# Side-chain swaps in a minibinder against an AraC family regulator

The target was an AraC family transcriptional regulator from Massilia, possibly a single domain of it: MKVAIVTLPPVRIATMRKTGPYGPEIGRFWMETFRPWLREQGLLGEATYGIGHDDPSVTLAQDCRYDAGVEVGADFRAPAGVFVTLLPGGVHAVAAFSGQAWEVPGAWQWLLQAWLPASGQSADFTRPCTEYYPRNWRAEADGSFACELRLPLA

The starting minibinder had 89 residues: EIEANLTVAEALKILKEISRAAGNDFRILSFEYDKATNIYTLTFRAGGKLYTIIFKNDDDDDDEELLEDFLVLVVHLGNSSFMEWLREQ

Backbone model:
Amino acid sequence: MKVAIVTLPPVRIATMRKTGPYGPEIGRFWMETFRPWLREQGLLGEATYGIGHDDPSVTLAQDCRYDAGVEVGADFRAPAGVFVTLLPGGVHAVAAFSGQAWEVPGAWQWLLQAWLPASGQSADFTRPCTEYYPRNWRAEADGSFACELRLPLA
Amino acid sequence: EIEANLTVAEALKILKEISRAAGNDFRILSFEYDKATNIYTLTFRAGGKLYTIIFKNDDDDDDEELLEDFLVLVVHLGNSSFMEWLREQ
């Protein structure tokens, strides 16, 4: 997996939050709530983000917060249940993931436990780790996909 | 359990229904596409049961949007977030 150290700009995103255990229910949240809303707003082709905020080893499963986010312009007005925030920029390790969905945990593990120690960098967990899906994102016919695993660096 | 000879619309409906009923007791095991036959095979475990969904994408233009929805659903249902990696530590 190719990793680049990049200074990212801050990004204005509109988010919807799901509270509860991480896992397949997040996928249903995307398909049943977030993506239908994106379609309704005309935002389906825009870049999106998956953001888990809480470490499940120290946060009860019921209390874990996940945000699905989409890039929005300055004139976007948030309806009820949607929050606009600034996703922080700064220095990140940007890992180009390509594969099947069940390979993502191993890719994060490699990034954090192999790449990061060898890189001489330190993670900055005061900013969120994100999964970035670029504009006009599509899955491949075999169910594989590409995204970026974005790790903030100190 | 095996579900065979489905349309893309039937496969999507079945996957949505089973995954919703299973909640987080759901895990995709494999997803394969045979380009020569246009046949898709999805294998997953839900609620302690093993399922295989097999469907063919016909040359019906109406099925193209449904196929995209199916593929996106598979990606999101199968995607373990960064936080799921932490849970498995």

The binder's second helix lay across a largely nonpolar site that included the target's Pro24, Trp30, Met31, Trp108, Trp137 and Phe145. Its second strand met target residues 141 to 143, and its first helix faced the target's Arg28 and Glu32.

All structures and effects on binding were computed, not measured. Each variant was compared with the parent sequence, the best design up to that point.

## Asn24 to Met, Leu86 to Trp

Swapping Asn24 to Met and Leu86 to Trp left predicted affinity about level, and the parent was kept. In a binder loop, methionine reached the target's Pro21 but gave up asparagine's hydrogen bond to the Glu25 backbone. Tryptophan rested on the target's Asp55 and Pro56, which leucine had only grazed. Gains and losses may have cancelled.

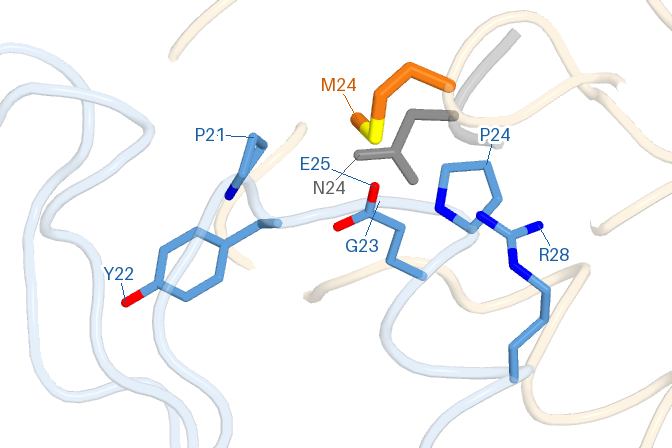
Asn24 to Met beside target Pro21, Pro24 and Glu25, with the old side chain gray, the new orange and target residues blue. Each close-up shows one of several predicted models, with close polar atoms joined by dashes; the text counts only contacts that most of the models share.

## Ser19 to Glu, Phe82 to Leu, Met83 to Asn

Ser19 to Glu, Phe82 to Leu and Met83 to Asn were together predicted to impair binding. Glu19, in the first helix, traded a backbone hydrogen bond for a salt bridge with the target's Arg28. In the second helix, Leu82 lost the target's Leu112, and Asn83 kept only Tyr22, releasing Gly52, Asp54 and Pro56. Reduced nonpolar coverage probably outweighed the new charge pair.

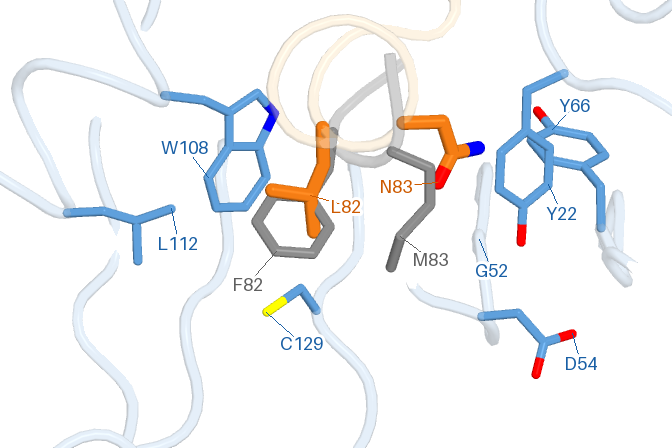
Met83 to Asn and Phe82 to Leu near target Tyr22, Trp108 and Leu112.

## Phe26 to Arg, Asn79 to Leu

With Phe26 to Arg and Asn79 to Leu, predicted affinity fell sharply, and the binder could not be placed reliably. Phe26, in the second strand, had covered the target's Pro24, while Asn79 had hydrogen-bonded to the target's Glu131 and Tyr133. Leucine cannot supply those bonds, and arginine brings charge to a nonpolar contact, so either swap could have been responsible.

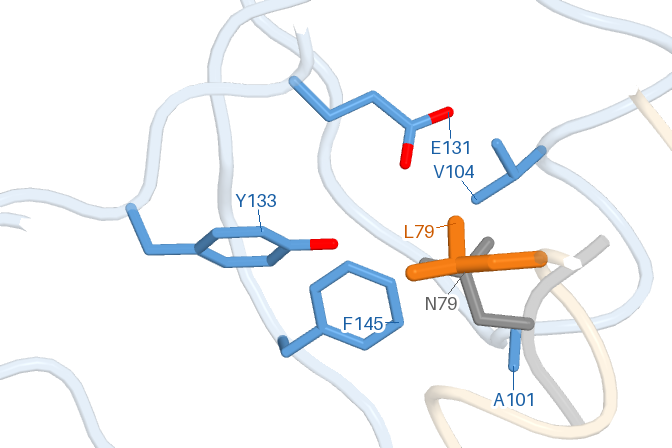
Asn79 to Leu near target Val104, Glu131 and Tyr133.

## Glu68 to Pro, Leu77 to Tyr

The variant with Glu68 to Pro and Leu77 to Tyr was expected to be a weaker binder. Tyrosine extended leucine's contact with the target's Pro24 to Gly27 and Arg28, but proline removed the salt bridge to the target's Arg138. Lacking a backbone amide hydrogen, proline may also have strained the second helix.

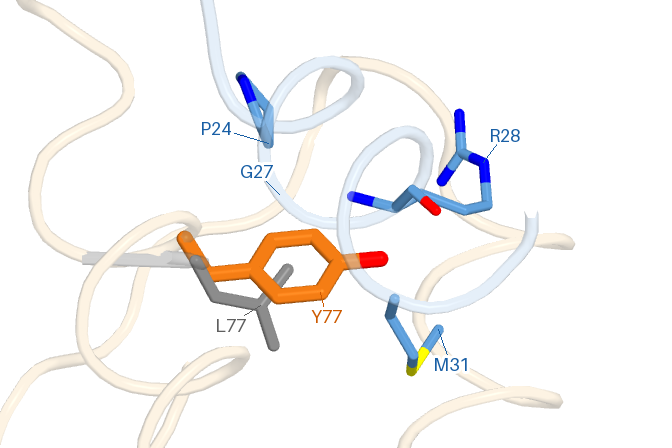
Leu77 to Tyr near target Pro24, Gly27 and Arg28.

## Asp69 to Glu, Val72 to Ala, His76 to Met

Asp69 to Glu, Val72 to Ala and His76 to Met, all in the second helix, were predicted to improve binding, and this variant became the parent. Histidine had touched the target's Gly27 and Trp30; methionine also reached Met31, Tyr133 and Trp137. Ala72 kept the target's Met31 but withdrew from Arg35 and Trp137, and position 69 lost its salt bridge to the target's Arg39. Flexible, nonpolar methionine plausibly suited the aromatic surroundings, with alanine making room, though no swap was tested alone.

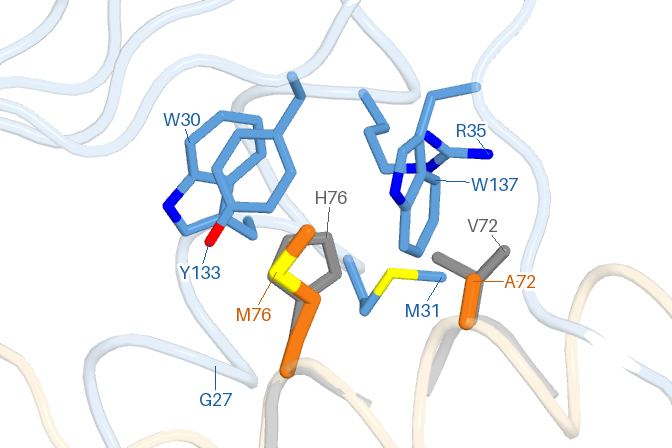
His76 to Met and Val72 to Ala near target Trp30, Met31, Tyr133 and Trp137.

## Glu69 to Met, Trp85 to Met

Swapping Glu69 to Met and Trp85 to Met lowered predicted affinity. Position 69 only brushed the target's Met31 in either form. Late in the second helix, Met85 retained the target's Pro105 and Gln109 but lost Leu112 and Gln113, suggesting that a narrow chain could not replace the broad indole ring.

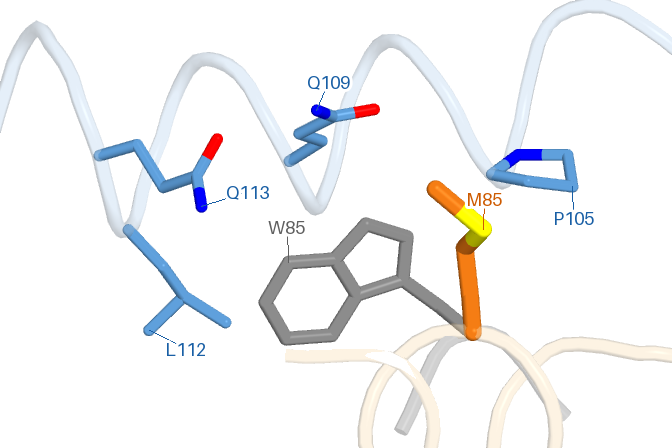
Trp85 to Met near target Pro105, Gln109, Leu112 and Gln113.

## Leu71 to Gln, Val75 to Trp

Leu71 to Gln with Val75 to Trp was predicted to impair binding severely, and no dependable model of the complex emerged. One helical turn apart, Leu71 had met the target's Ala141, and Val75 its Trp137 and Phe145. Tryptophan may have overfilled a space suited to valine, while glutamine made a nonpolar contact polar.

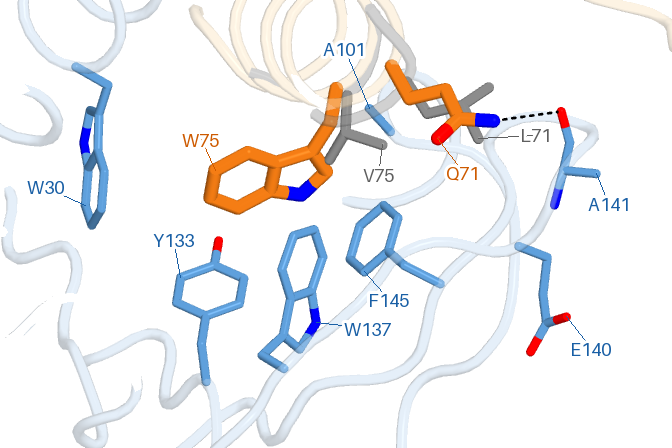
Val75 to Trp and Leu71 to Gln near target Trp137, Ala141 and Phe145.

## Leu71 to Tyr, Ser81 to Gln

After Leu71 to Tyr and Ser81 to Gln, predicted affinity dropped steeply. Tyrosine kept the target's Ala141 and added Glu140, position 81 stayed marginal, and the binder's Phe82 lost the target's Cys129. These modest changes did not explain so large a fall.

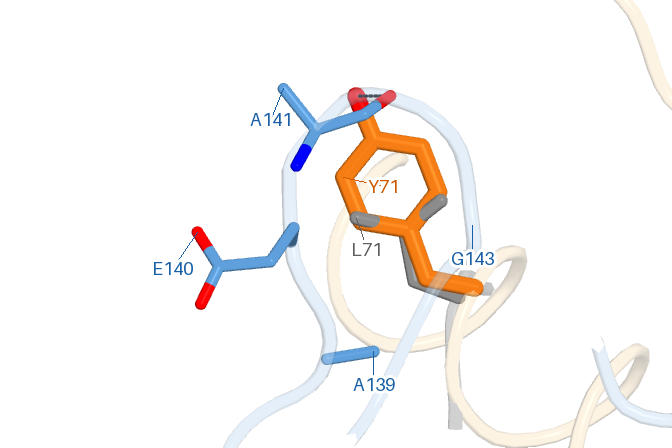
Leu71 to Tyr beside target Glu140 and Ala141.

## Asn24 to Leu, Tyr40 to Glu

Asn24 to Leu and Tyr40 to Glu gave what was expected to be a much weaker binder, whose placement was uncertain. Asn24 had hydrogen-bonded to the target backbone at Pro21 and Glu25, which leucine's side chain cannot do. Methionine had been tolerated there, however, so leucine's branched shape or the other swap may have mattered more. Glu40, in the third strand, put a negative charge near the target's Ala141, between the acidic Glu140 and Asp142.

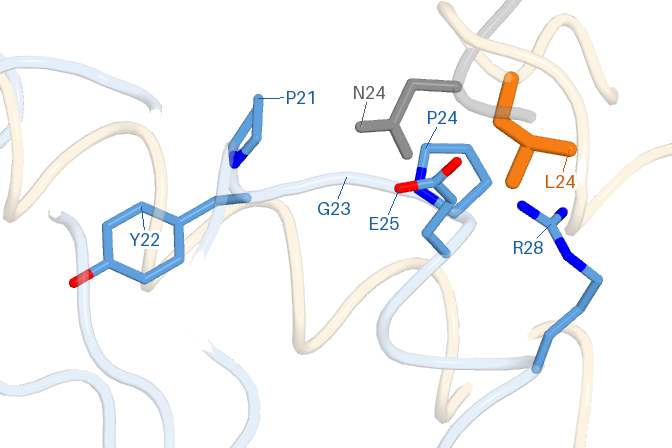
Asn24 to Leu near target Pro21, Pro24 and Glu25, with the variant laid onto the parent's pose.

## Gly23 to Arg, Glu68 to Asn, Val75 to Met

Combining Gly23 to Arg, Glu68 to Asn and Val75 to Met was predicted to impair binding greatly. Arg23 traded the binder loop's backbone hydrogen bond to the target's Arg28 for a salt bridge with Glu25. Asn68 held the target's Arg138 by a hydrogen bond instead of a salt bridge. Met75 added the target's Ala101 and Tyr133, but neighboring Met76 lost Tyr133 and Trp137, as though the methionines competed for space.

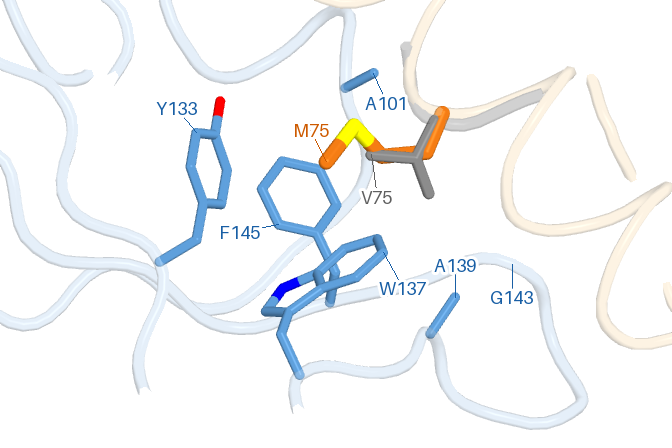
Val75 to Met near target Ala101, Tyr133, Trp137 and Phe145.

## Tyr40 to Thr, Asp60 to Ser

With Tyr40 to Thr and Asp60 to Ser, predicted affinity rose, and this variant became the parent. Tyr40 had only skimmed the target's Ala141, and neither Thr40 nor loop position 60 made lasting contact. The binder's Phe31 newly met the target's Trp102. The effect was presumably indirect: threonine favors strands, and serine removed a charge from a very acidic binder loop.

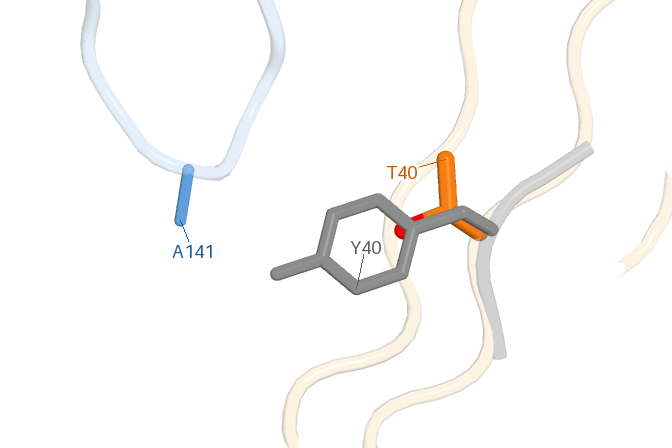
Tyr40 to Thr near target Ala141.

## Phe31 to Tyr, Leu77 to Asn

The variant carrying Phe31 to Tyr and Leu77 to Asn was expected to be a far weaker binder. Tyr31, in the second strand, preserved the contacts with the target's Trp102, Asp142 and Gly143. Asn77 left the target's Pro24 for Gly27, and the binder's Ala72 and Met76 both lost the target's Met31. The polar swap may have unseated the helix, although tyrosine's hydroxyl could also have carried a cost.

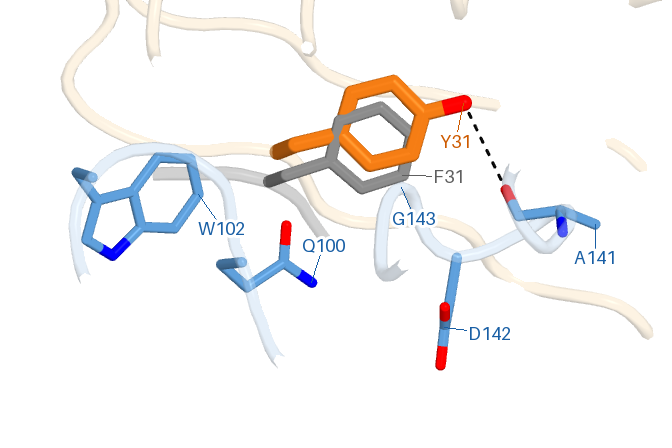
Phe31 to Tyr near target Trp102, Asp142 and Gly143.

## Ser19 to Asp, Phe82 to Trp

Swapping Ser19 to Asp and Phe82 to Trp caused a large fall in predicted affinity. Aspartate formed a salt bridge with the target's Arg28 but lay close to Glu32, a like charge. Trp82 kept the target's Trp108 and Glu131 and added Tyr66, while the binder's Asn24 lost its grip on target residues 23 to 25. Repulsion or the larger ring may have shifted the binder.

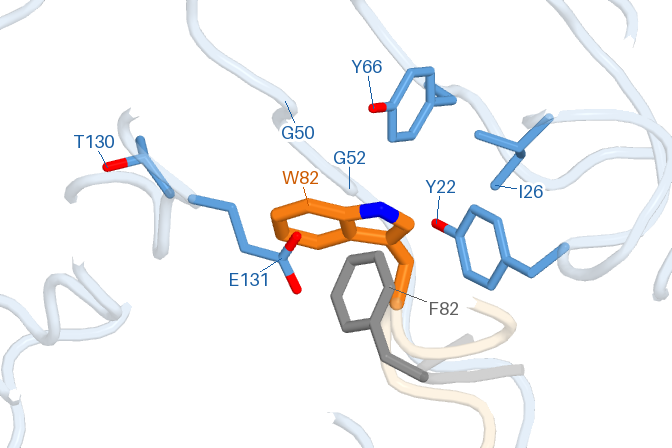
Phe82 to Trp near target Tyr66 and Glu131, with the parent laid onto the variant's pose.

## Ala72 to Phe, Asn79 to Met, Ser80 to His

Ala72 to Phe, Asn79 to Met and Ser80 to His were jointly predicted to impair binding. Phe72 spread onto the target's Trp30, Arg35 and Trp137, while Met76 lost the target's Met31. Met79 gave up the hydrogen bonds to the target's Glu131 and Tyr133. His80 met the target's Pro105, abandoning serine's hydrogen bond to the Gly23 backbone. Added bulk apparently failed to repay the lost polar pairings.

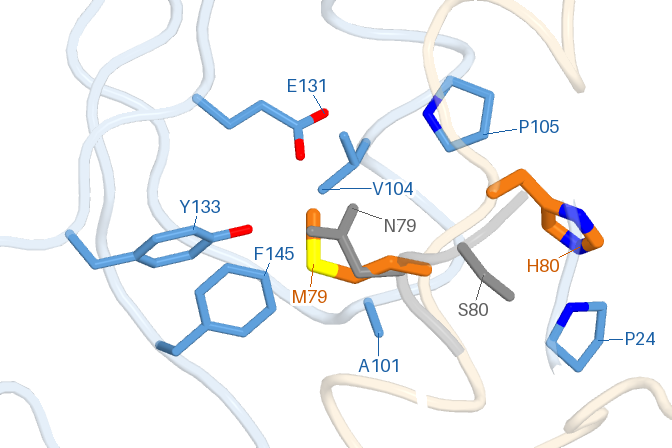
Asn79 to Met and Ser80 to His near target Pro105, Glu131 and Tyr133.

## Gly23 to Phe, Ala72 to Ile, Ser80 to Gly

Gly23 to Phe, Ala72 to Ile and Ser80 to Gly lowered predicted affinity greatly. Phe23 leaned on the target's Glu25, and Ile72 reached its Arg35 and Trp137. However, Gly80 and the binder's Asn24 both let go of the target's Gly23 and Pro24, and their hydrogen bonds to the target backbone vanished. Glycine may have loosened the helix while its removal distorted the binder loop.

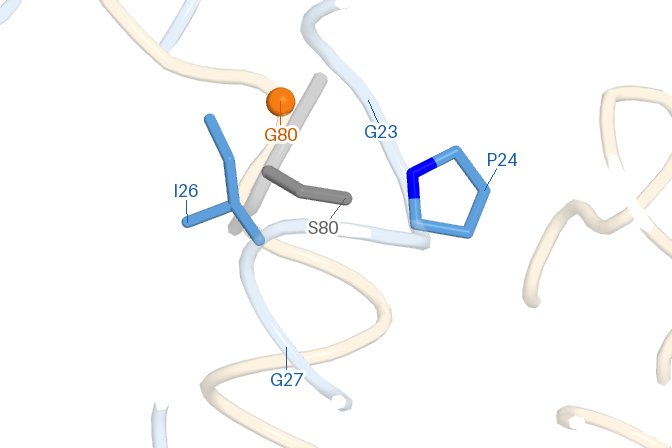
Ser80 to Gly near target Gly23 and Pro24.

## Arg20 to Thr, Phe26 to His, Met83 to Gln

Arg20 to Thr, Phe26 to His and Met83 to Gln produced what was expected to be a much weaker binder. Thr20 lost the first helix's salt bridge to the target's Glu32. His26 still touched the target's Pro24, but with a more polar ring, and Gln83 retreated from the target's Tyr22 and Gly52. Each swap plausibly contributed.

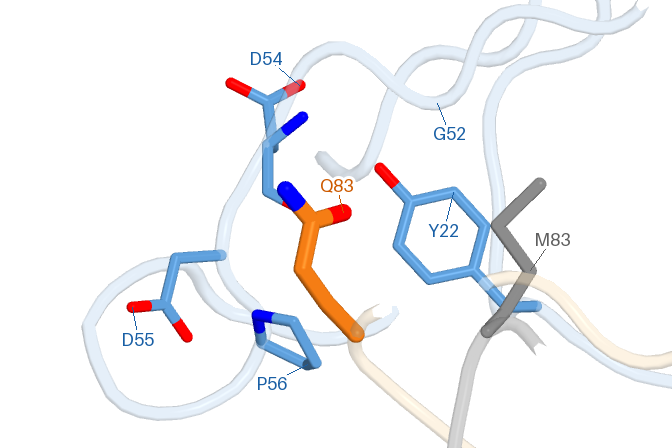
Met83 to Gln near target Tyr22, Gly52 and Pro56, with the parent laid onto the variant's pose.

## Leu71 to Phe, Glu84 to Arg

Leu71 to Phe with Glu84 to Arg was predicted to impair binding markedly. Phe71 met the target's Ala141 as leucine had. Glu84 had been near the target's Tyr22, whereas Arg84 lay against Pro105, which the binder's Trp85 lost. Arginine may have displaced tryptophan there, though every variant replacing Leu71 had fared poorly.

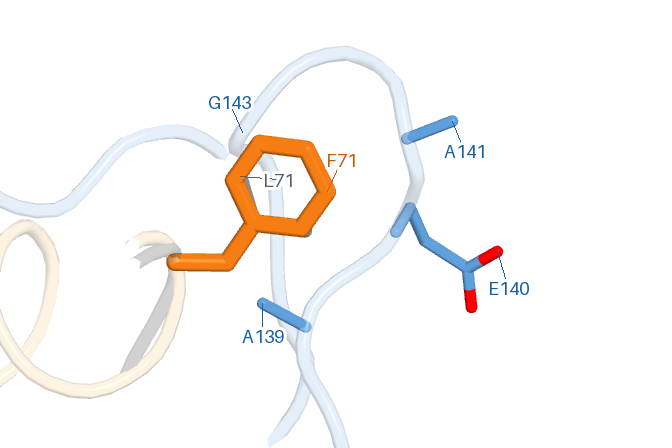
Leu71 to Phe near target Glu140 and Ala141.

## The resulting design

The best design carried Tyr40 to Thr, Asp60 to Ser, Asp69 to Glu, Val72 to Ala and His76 to Met. Its interface was modelled with confidence, and it was expected to be a far stronger binder than the starting design.

Its sequence was: EIEANLTVAEALKILKEISRAAGNDFRILSFEYDKATNITTLTFRAGGKLYTIIFKNDDSDDDEELLEEFLALVVMLGNSSFMEWLREQ

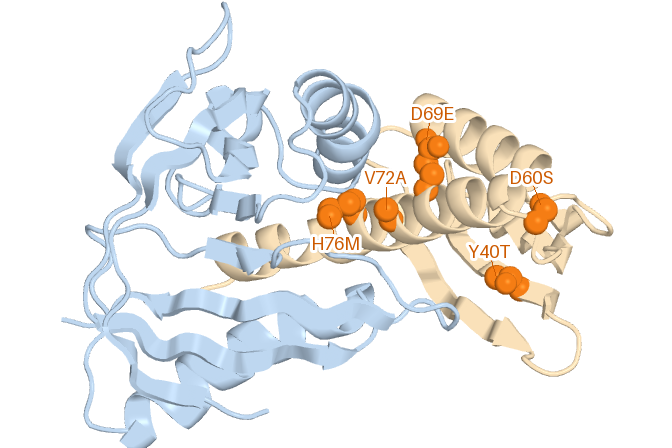
The final complex, with the target pale blue, the binder pale orange and side chains that differ from the start as orange spheres.

## What the target wants from a binder

The predictions favored a second helix with closely fitted nonpolar side chains: Met76 among the target's Trp30, Met31, Tyr133 and Trp137, a small Ala72 beside it, Val75 against Trp137 and Phe145, and Leu71 against Ala141. Further along, they favored Phe82 and Trp85 by the target's Trp108 and Met83 by its Tyr22. The binder's Phe26 and Leu77 covered the target's Pro24, and Phe31 met its Trp102.

The favored polar groups had definite target partners: Asn79 with Glu131 and Tyr133, Ser80 and Asn24 with backbone atoms, Arg20 with Glu32, and Glu68 with Arg138.

Because swaps came in groups, individual assignments remain inferences. On the binder, the predictions argued against enlarging positions 23, 71, 72 or 75, placing an acid at 19, making 26, 77 or 83 polar, and making 79 nonpolar. Extra contacts generally did not help when established ones were lost.